User: The target is an IrrE N-terminal-like domain-containing protein from Candidatus Saccharibacteria bacterium: MPKILSSVLLLEQLQRDYPKIDFVAANRFSWHGGSRVVSYRPESLSSEKSTHTLLHEVGHALLKHADYTTDIQLLQMEVAAWVKAHELAEAYGITLDQDHIEDCTDSYRDWLHVRSTCPTCYARSLQINQTTYRCHNCQTTWHVTRSRLCRPYRRRNERI

The starting design is a 67-residue minibinder: QSLFEFLKSFVKDIFKAFKKNSGDDDDEEVADAFLKQIEDIKDLVSDPEEKEKLDRLKKEFQEWRSK

Modelled complex:
């Protein structure tokens, strides 16, 4: 049977088990590979959703994720971090909400779809460097912003 | 459509675009980037059968490229 821990108790256990990771209160959940810091948002720790996010960031930390050059490599890191989060959840007796993880995976697909679609001819296009896509069908190029690890893409909201 | 199904169609769609618009100075650098990203997509896929399908697409592209 899975055990459910509050995110506060989980954070305390993670700090004990992974003393080389520096857990720092901040305005968002995030992994910073250069400093080995996992940021967490204290006001969010009372929610079940924060359990998923916290384990995901620790997943990045244990996998030592740092640099990437393409959107595909970023997706490799994000998917691997969820696999590691599942392993951590099992070790701590936590059941993760699979619907939430599927929502994240759907957002990764939608995010890549938007970024890789040629604005001129709508053909699927190839990233040629960290900030640039090029359409091989019509030779249009366009720029994309750099994305942070574990920043889920939100779908376009049709309501105002 | 799952992320993995999207990525497979991504590879197929780009390969189709290469076949349609072959020939240009930039083709070799872009083709190398495509081969690298196919390898990266293979690493996302855990199912050995899906990895093999991506390997076949990669080989088909390399054979087409060498003509």
């Amino acid at each position: 049977m899975p055990k459910i821990l509050s995110s506060v108790l989980l954070l305390e256990q993670l700090q004990r088990d992974y003393p080389k990771i520096d857990f720092v209160a901040a305005n968002r959940f995030s992994w910073h590979g250069g400093s080995r810091v996992v940021s967490y948002r204290p006001e969010s720790l009372s929610s079940e959703k924060s359990t998923h996010t916290l384990l995901h960031e620790v997943g990045h930390a244990l996998l030592k994720h740092a640099d990437y050059t393409t959107d595909i490599q970023l997706l490799q890191m994000e998917v691997a971090a969820w696999v590691k989060a599942h392993e951590l959840a099992e070790a701590y007796g936590i059941t993760l909400d699979q619907d939430h993880i599927e929502d994240c995976t759907d957002s990764y697909r939608d995010w890549l779809h938007v970024r890789s679609t040629c604005p001129t001819c709508y053909a699927r296009s190839l990233q040629i460097n960290q900030t640039t896509y090029r359409c091989h069908n019509c030779q249009t190029t366009w720029h994309v912003t750099r994305s942070r690890l574990c920043r889920p893409y939100r779908r376009r909201n049709e309501r105002i | 459509q799952s992320l993995f199904e999207f990525l497979k169609s991504f590879v197929k769609d780009i390969f189709k675009a290469f076949k349609k618009n072959s020939g240009d100075d930039d083709d070799e650098e872009v083709a190398d980037a495509f081969l690298k990203q196919i390898e990266d997509i293979k690493d996302l896929v855990s199912d050995p059968e899906e990895k093999e399908k991506l390997d076949r697409l990669k080989k088909e592209f390399q054979e087409w490229r060498s003509k």

Where does it sit?

Advisor: Two of its three helices form most of the interface. On helix 1, L3 and F6 lie against the target helix bearing T105, R109, L112 and H113, while F10, D13 and I14 gather around target R124. On helix 2, F34 and Q37 meet the target strand at L126, and I41 and L44 reach the target helix spanning I72 to V79. Residues numbered 70 or higher always belong to the target, and substitutions always to the binder.

All structures and binding effects here come from a computer model, not from measurement. Each step is compared with the reference, the best design so far.

User: What does S2N/D27N/L44I do?

Advisor: It is predicted to bind far more weakly. L44 rests on target L75, Q76 and V79, whereas I44 meets Q73, Q76 and M77. Binder L3 and F6 both lose their packing against R109, and the new asparagines only graze the target. No single substitution can be blamed.

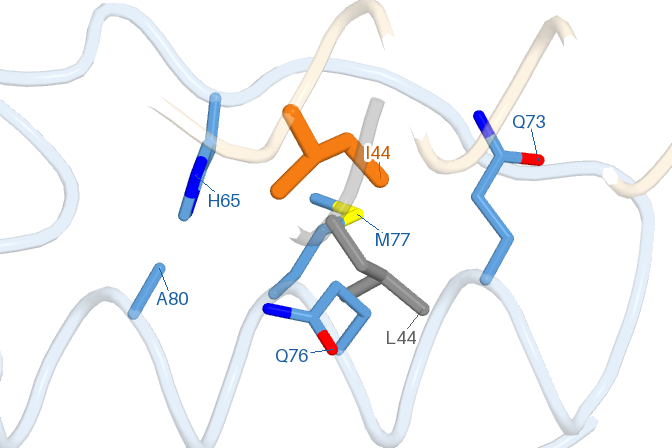
L44I near target Q73, Q76 and M77, with the old binder laid onto the new pose, the old side chain gray, the new one orange and target residues blue. Here and below, any dashes link polar atoms that lie close in one sampled model; the text counts only contacts that most of the models share.

User: And N21Y/D27E/F34Y?

Advisor: This is a poorer predicted binder. Y34 keeps the contact with L126 and adds a hydrogen bond to the R134 backbone, while E27 forms a salt bridge with R134. Y21 loses the asparagine's faint contact with H136 and N137. Extra polar bonds do not guarantee a gain.

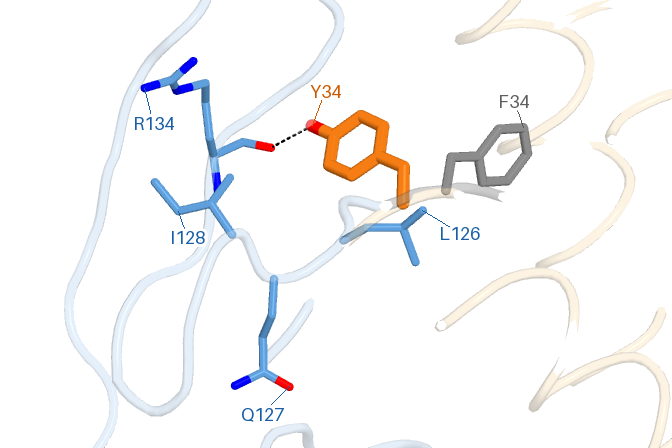
F34Y beside target L126, I128 and R134.

User: How about E60A?

Advisor: It is predicted to be harmless, and the reference stays. Neither side chain at this helix 3 position makes a lasting target contact.

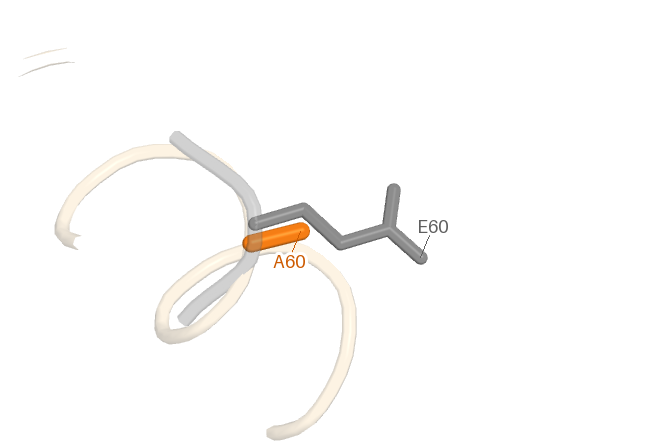
E60A, with no target residue close enough to draw.

User: What happens with S2E?

Advisor: It underperforms in silico. In the opening loop, serine only brushes R109. Glutamate forms a salt bridge with it but also sits near the negative D106, and binder Q1 loses its backbone hydrogen bond to R109. Those costs may outweigh the bridge.

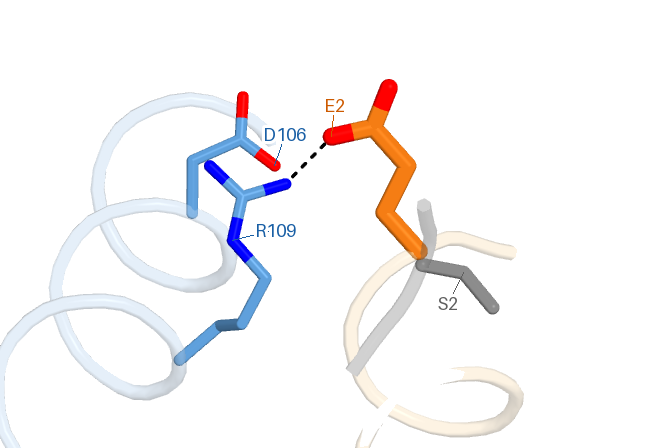
S2E with target D106 and R109.

User: What about F10L/A17G/D27M?

Advisor: Predicted binding is about the same, so it is not kept. The smaller L10 gives up phenylalanine's packing on R124, G17 hardly reaches H136, and M27 settles against H136. The binder shifts, moving L3 from T105 and R109 to I72 and Q76. Gains and losses may cancel.

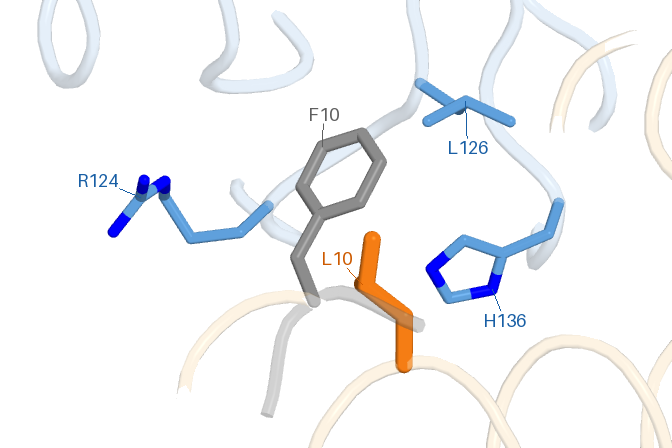
F10L near target R124, L126 and H136, with the old binder laid onto the new pose.

User: How does A33I fare?

Advisor: It is expected to be a stronger binder and becomes the reference. From helix 2, alanine scarcely reaches the target strand, but isoleucine packs against L126 and I128. The larger, branched side chain probably covers hydrophobic surface that alanine leaves open.

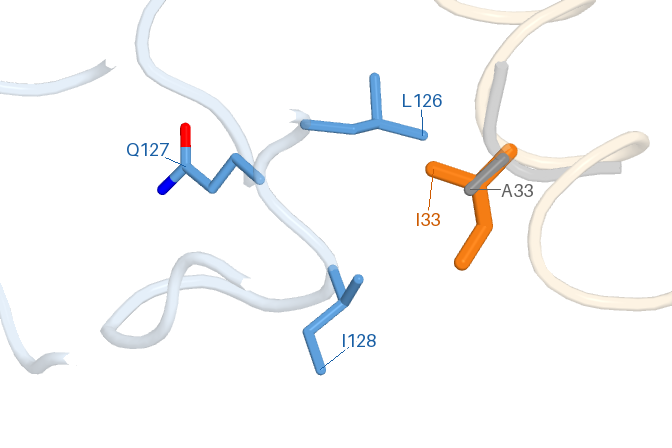
A33I beside target L126, Q127 and I128.

User: And Q37M?

Advisor: It performs about equally in silico and is not carried forward. Glutamine's hydrogen bond to the Q127 backbone gives way to methionine's packing against I72 and L126, apparently an even trade.

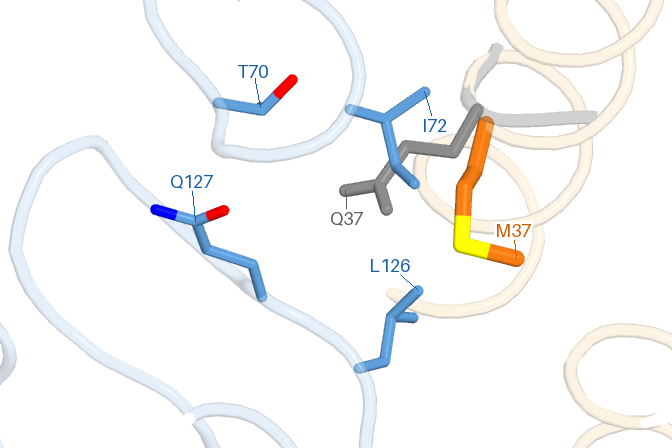
Q37M among target T70, I72, L126 and Q127.

User: What does F10K/A17Q/V30Y do?

Advisor: It outperforms the reference in silico, so all three join A33I. Like phenylalanine, K10 lies along R124, but it also hydrogen bonds to the S125 backbone. A17 and V30 make only glancing contacts. In their place, Q17 hydrogen bonds to the backbone of R124, H136 and N137, and Y30 lies against I128, R134 and H136, with a hydrogen bond to R134. Binder S9 and D13 also gain polar bonds to R124.

Long side chains with polar tips plausibly suit the exposed backbone of these target loops, though the credit cannot be divided among the three.

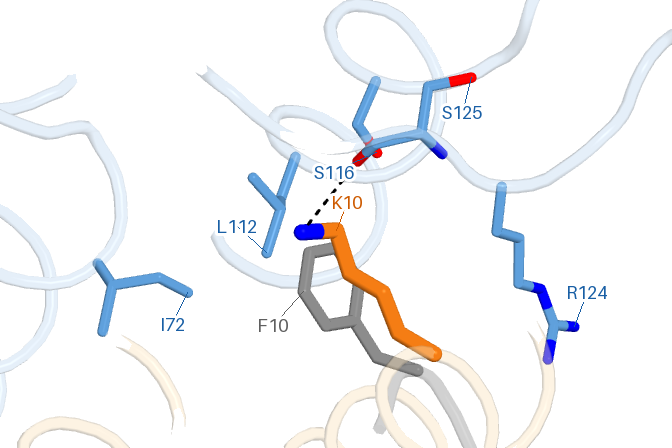
F10K with target L112, S116, R124 and S125.

User: How about L3P/I14K/K36Q?

Advisor: It is a far poorer predicted binder. The model cannot place it reliably, so the new contacts are unknown. Proline may disturb helix 1 where L3 meets T105 and R109, and lysine brings a charge to where I14 covers S125 and L126. K36 has only a marginal contact with Q73 to lose.

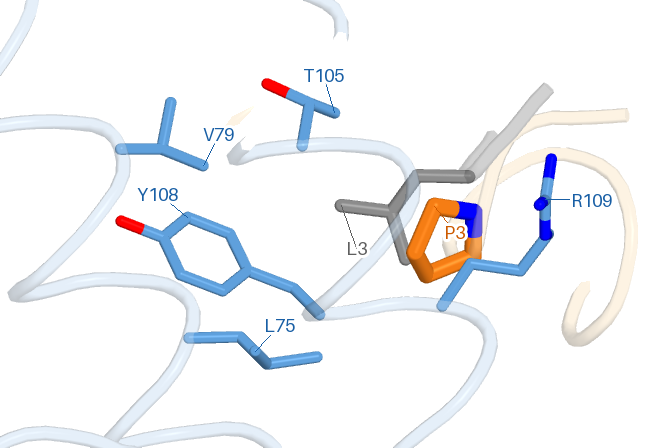
L3P near target T105, Y108 and R109, with the variant laid onto the earlier design's pose.

User: And L3G/Y30H/Q37R?

Advisor: This is expected to be a much weaker binder, again with no trustworthy placement. Glycine removes the side chain facing T105 and R109, histidine has less reach than Y30, and arginine puts a bulky charge where Q37 bonds to the target strand. Any of these could contribute.

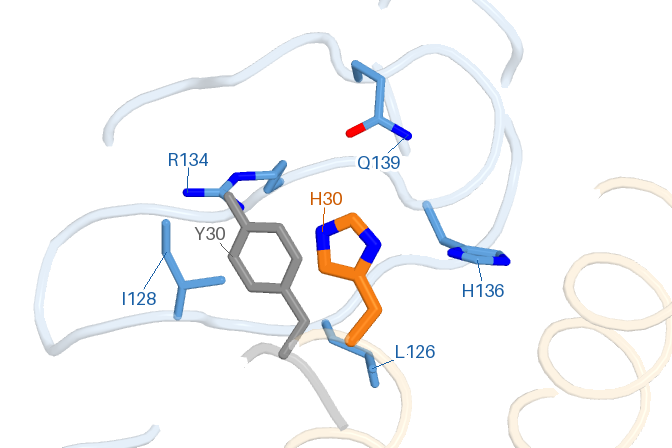
Y30H near target I128, R134 and H136.

User: What happens with F6Y?

Advisor: It is predicted to be harmless, leaving the reference as it is. Either ring fits against R109, L112, H113 and R124. The hydroxyl adds a hydrogen bond to H113, perhaps worth little more than the bonds to water it replaces.

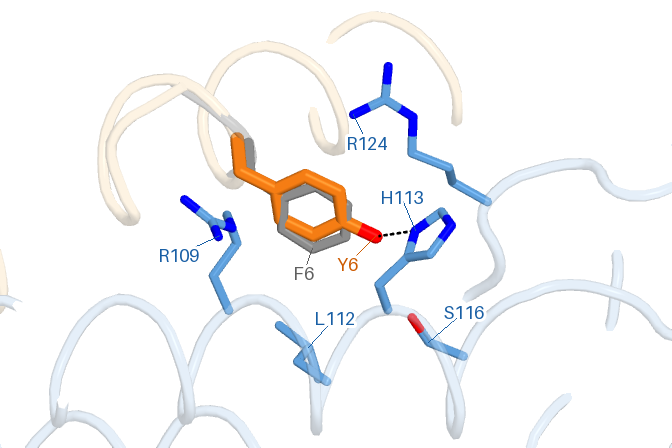
F6Y among target R109, L112, H113 and R124.

User: What about F6G/L7F/Q37M?

Advisor: It is predicted to bind more weakly. G6 loses all the ring's contacts, although F7 packs against I72, L75 and L112, a patch leucine only skims. M37 repeats its earlier trade, and binder K10 and I14 lose contacts at S125. Since Q37M alone is neutral on an earlier reference, suspicion falls on the missing ring, glycine's flexibility or the bulk of F7.

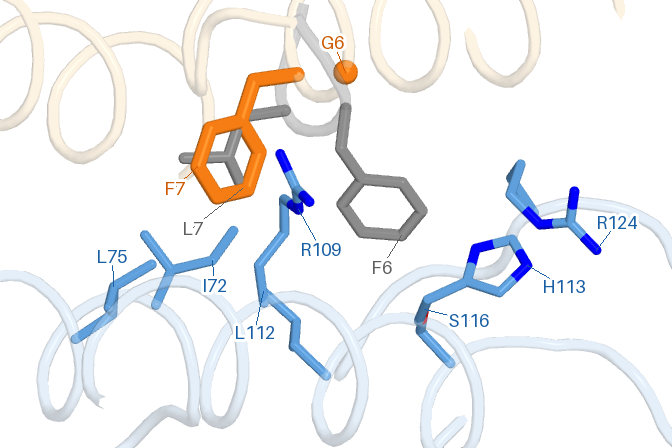
F6G/L7F with target I72, L75, R109, L112 and H113.

User: How does S9E fare?

Advisor: Predicted binding hardly changes, so serine stays. Its hydrogen bond to R124 disappears, and glutamate barely meets that arginine despite the opposite charge. The bond seems dispensable.

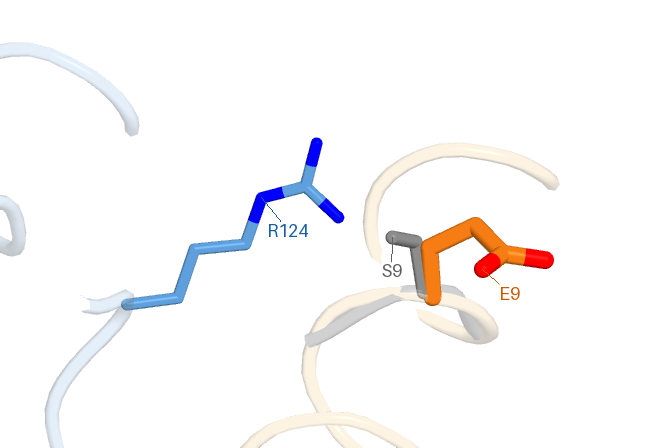
S9E beside target R124.

User: And L44I alone?

Advisor: It matches the reference in silico and is not kept. Isoleucine covers L75, Q76 and V79 just as leucine does. The large loss in the first step therefore probably depends on the accompanying substitutions or the different background.

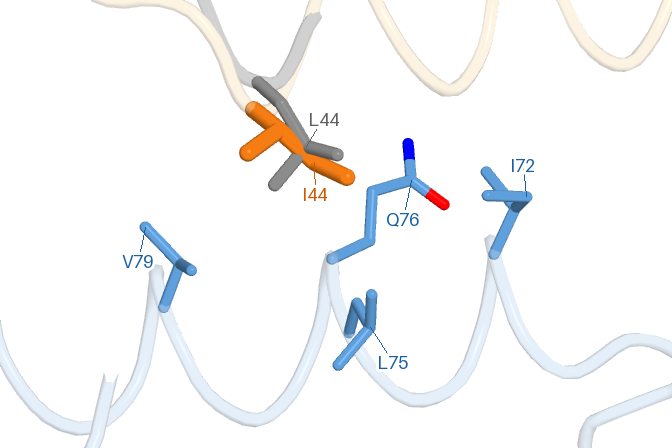
L44I against target L75, Q76 and V79.

User: What does S9E/L44I/Q62E do?

Advisor: The combination is predicted to be harmless, and the reference stands. E9 and I44 behave as they do separately, while position 62 on helix 3 has no stable target contact before or after.

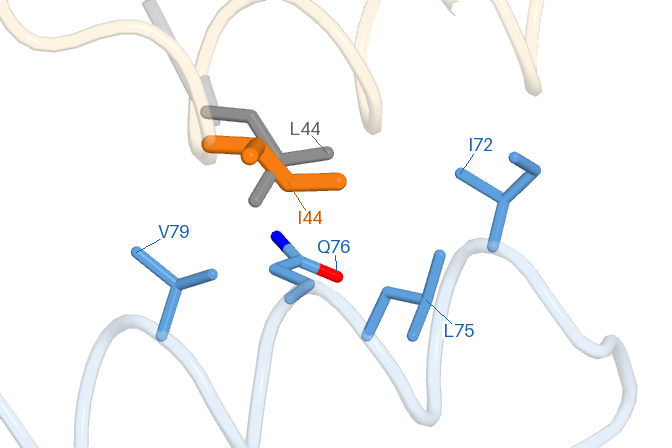
L44I with target I72, L75, Q76 and V79.

User: How about F6Y/D26L/K42I?

Advisor: It is expected to bind about as well, so none is adopted. Y6 again hydrogen bonds to H113. Position 26 in a loop and position 42 on helix 2 stay off the interface, so the new hydrophobic side chains have no target surface to cover.

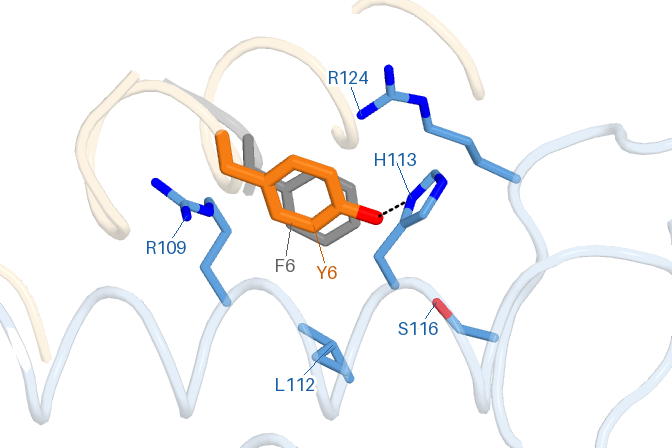
F6Y near target R109, L112, H113 and S116.

User: What happens with Q1M/N21S/I33L?

Advisor: It underperforms in silico. M1 keeps the backbone hydrogen bond to R109, and S21 still bonds to H136. L33 retains I128 but loses L126, although binder Y30 now reaches that residue. Isoleucine's shape may fit the strand better, but this step does not isolate it.

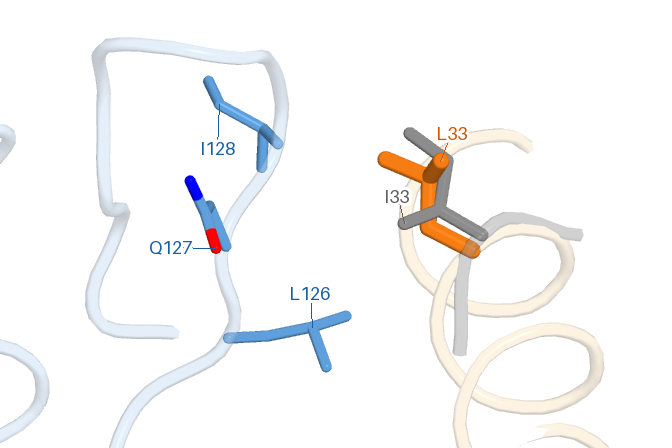
I33L beside target L126, Q127 and I128.

User: And I41Y?

Advisor: It is predicted to be harmful. Both side chains meet I72 from helix 2. Elsewhere Y30 gains contacts, while I14 loses S125, Q17 loses its bond to the H136 backbone, and D40 stops packing against Q76. The larger ring may nudge the binder out of its fit, though the contacts give no clear cause.

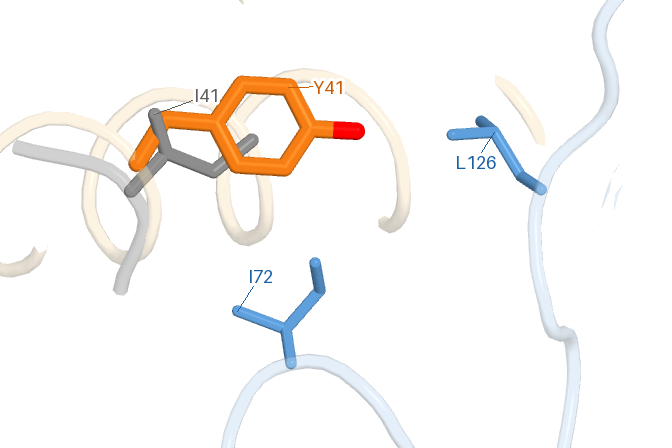
I41Y with target I72 and L126.

User: Which design is best overall?

Advisor: The one carrying F10K/A17Q/V30Y/A33I. Its interface is confidently modelled, and it is predicted to bind more tightly than the start: QSLFEFLKSKVKDIFKQFKKNSGDDDDEEYADIFLKQIEDIKDLVSDPEEKEKLDRLKKEFQEWRSK

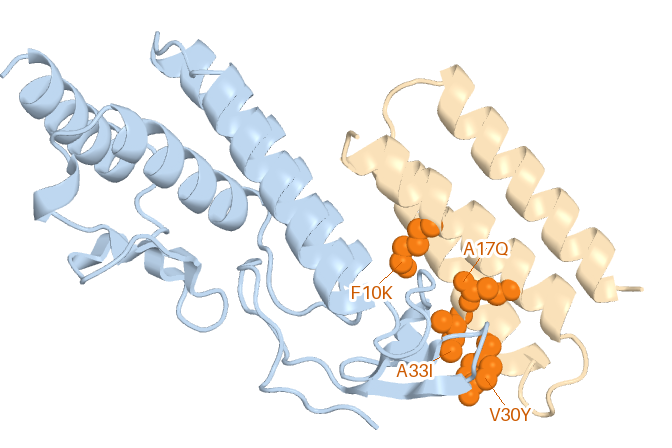
The final complex, with the target pale blue, the binder pale orange and the F10K/A17Q/V30Y/A33I side chains as orange spheres.

User: What does this target want from a binder?

Advisor: The predictions favor hydrophobic cover for target L126 and I128, with binder I33 the only substitution that helps in isolation. Around target R124, S125 and R134 to N137, they favor long side chains that both pack and hydrogen bond, supplied as a group by K10, Q17 and Y30.

The rest of the modelled interface rests on an aromatic ring at binder position 6, aliphatic side chains at 3, 14 and 41, phenylalanine at 34, glutamine or methionine at 37, and leucine or isoleucine at 44. Positions 9, 26, 42, 60 and 62 tolerate the changes tried.

The predictions argue against glutamate at position 2, near target D106, and tyrosine at 41. Less certainly, because these come only in combinations, they disfavor proline or glycine at 3, glycine at 6, and positive charge at 14 or 37.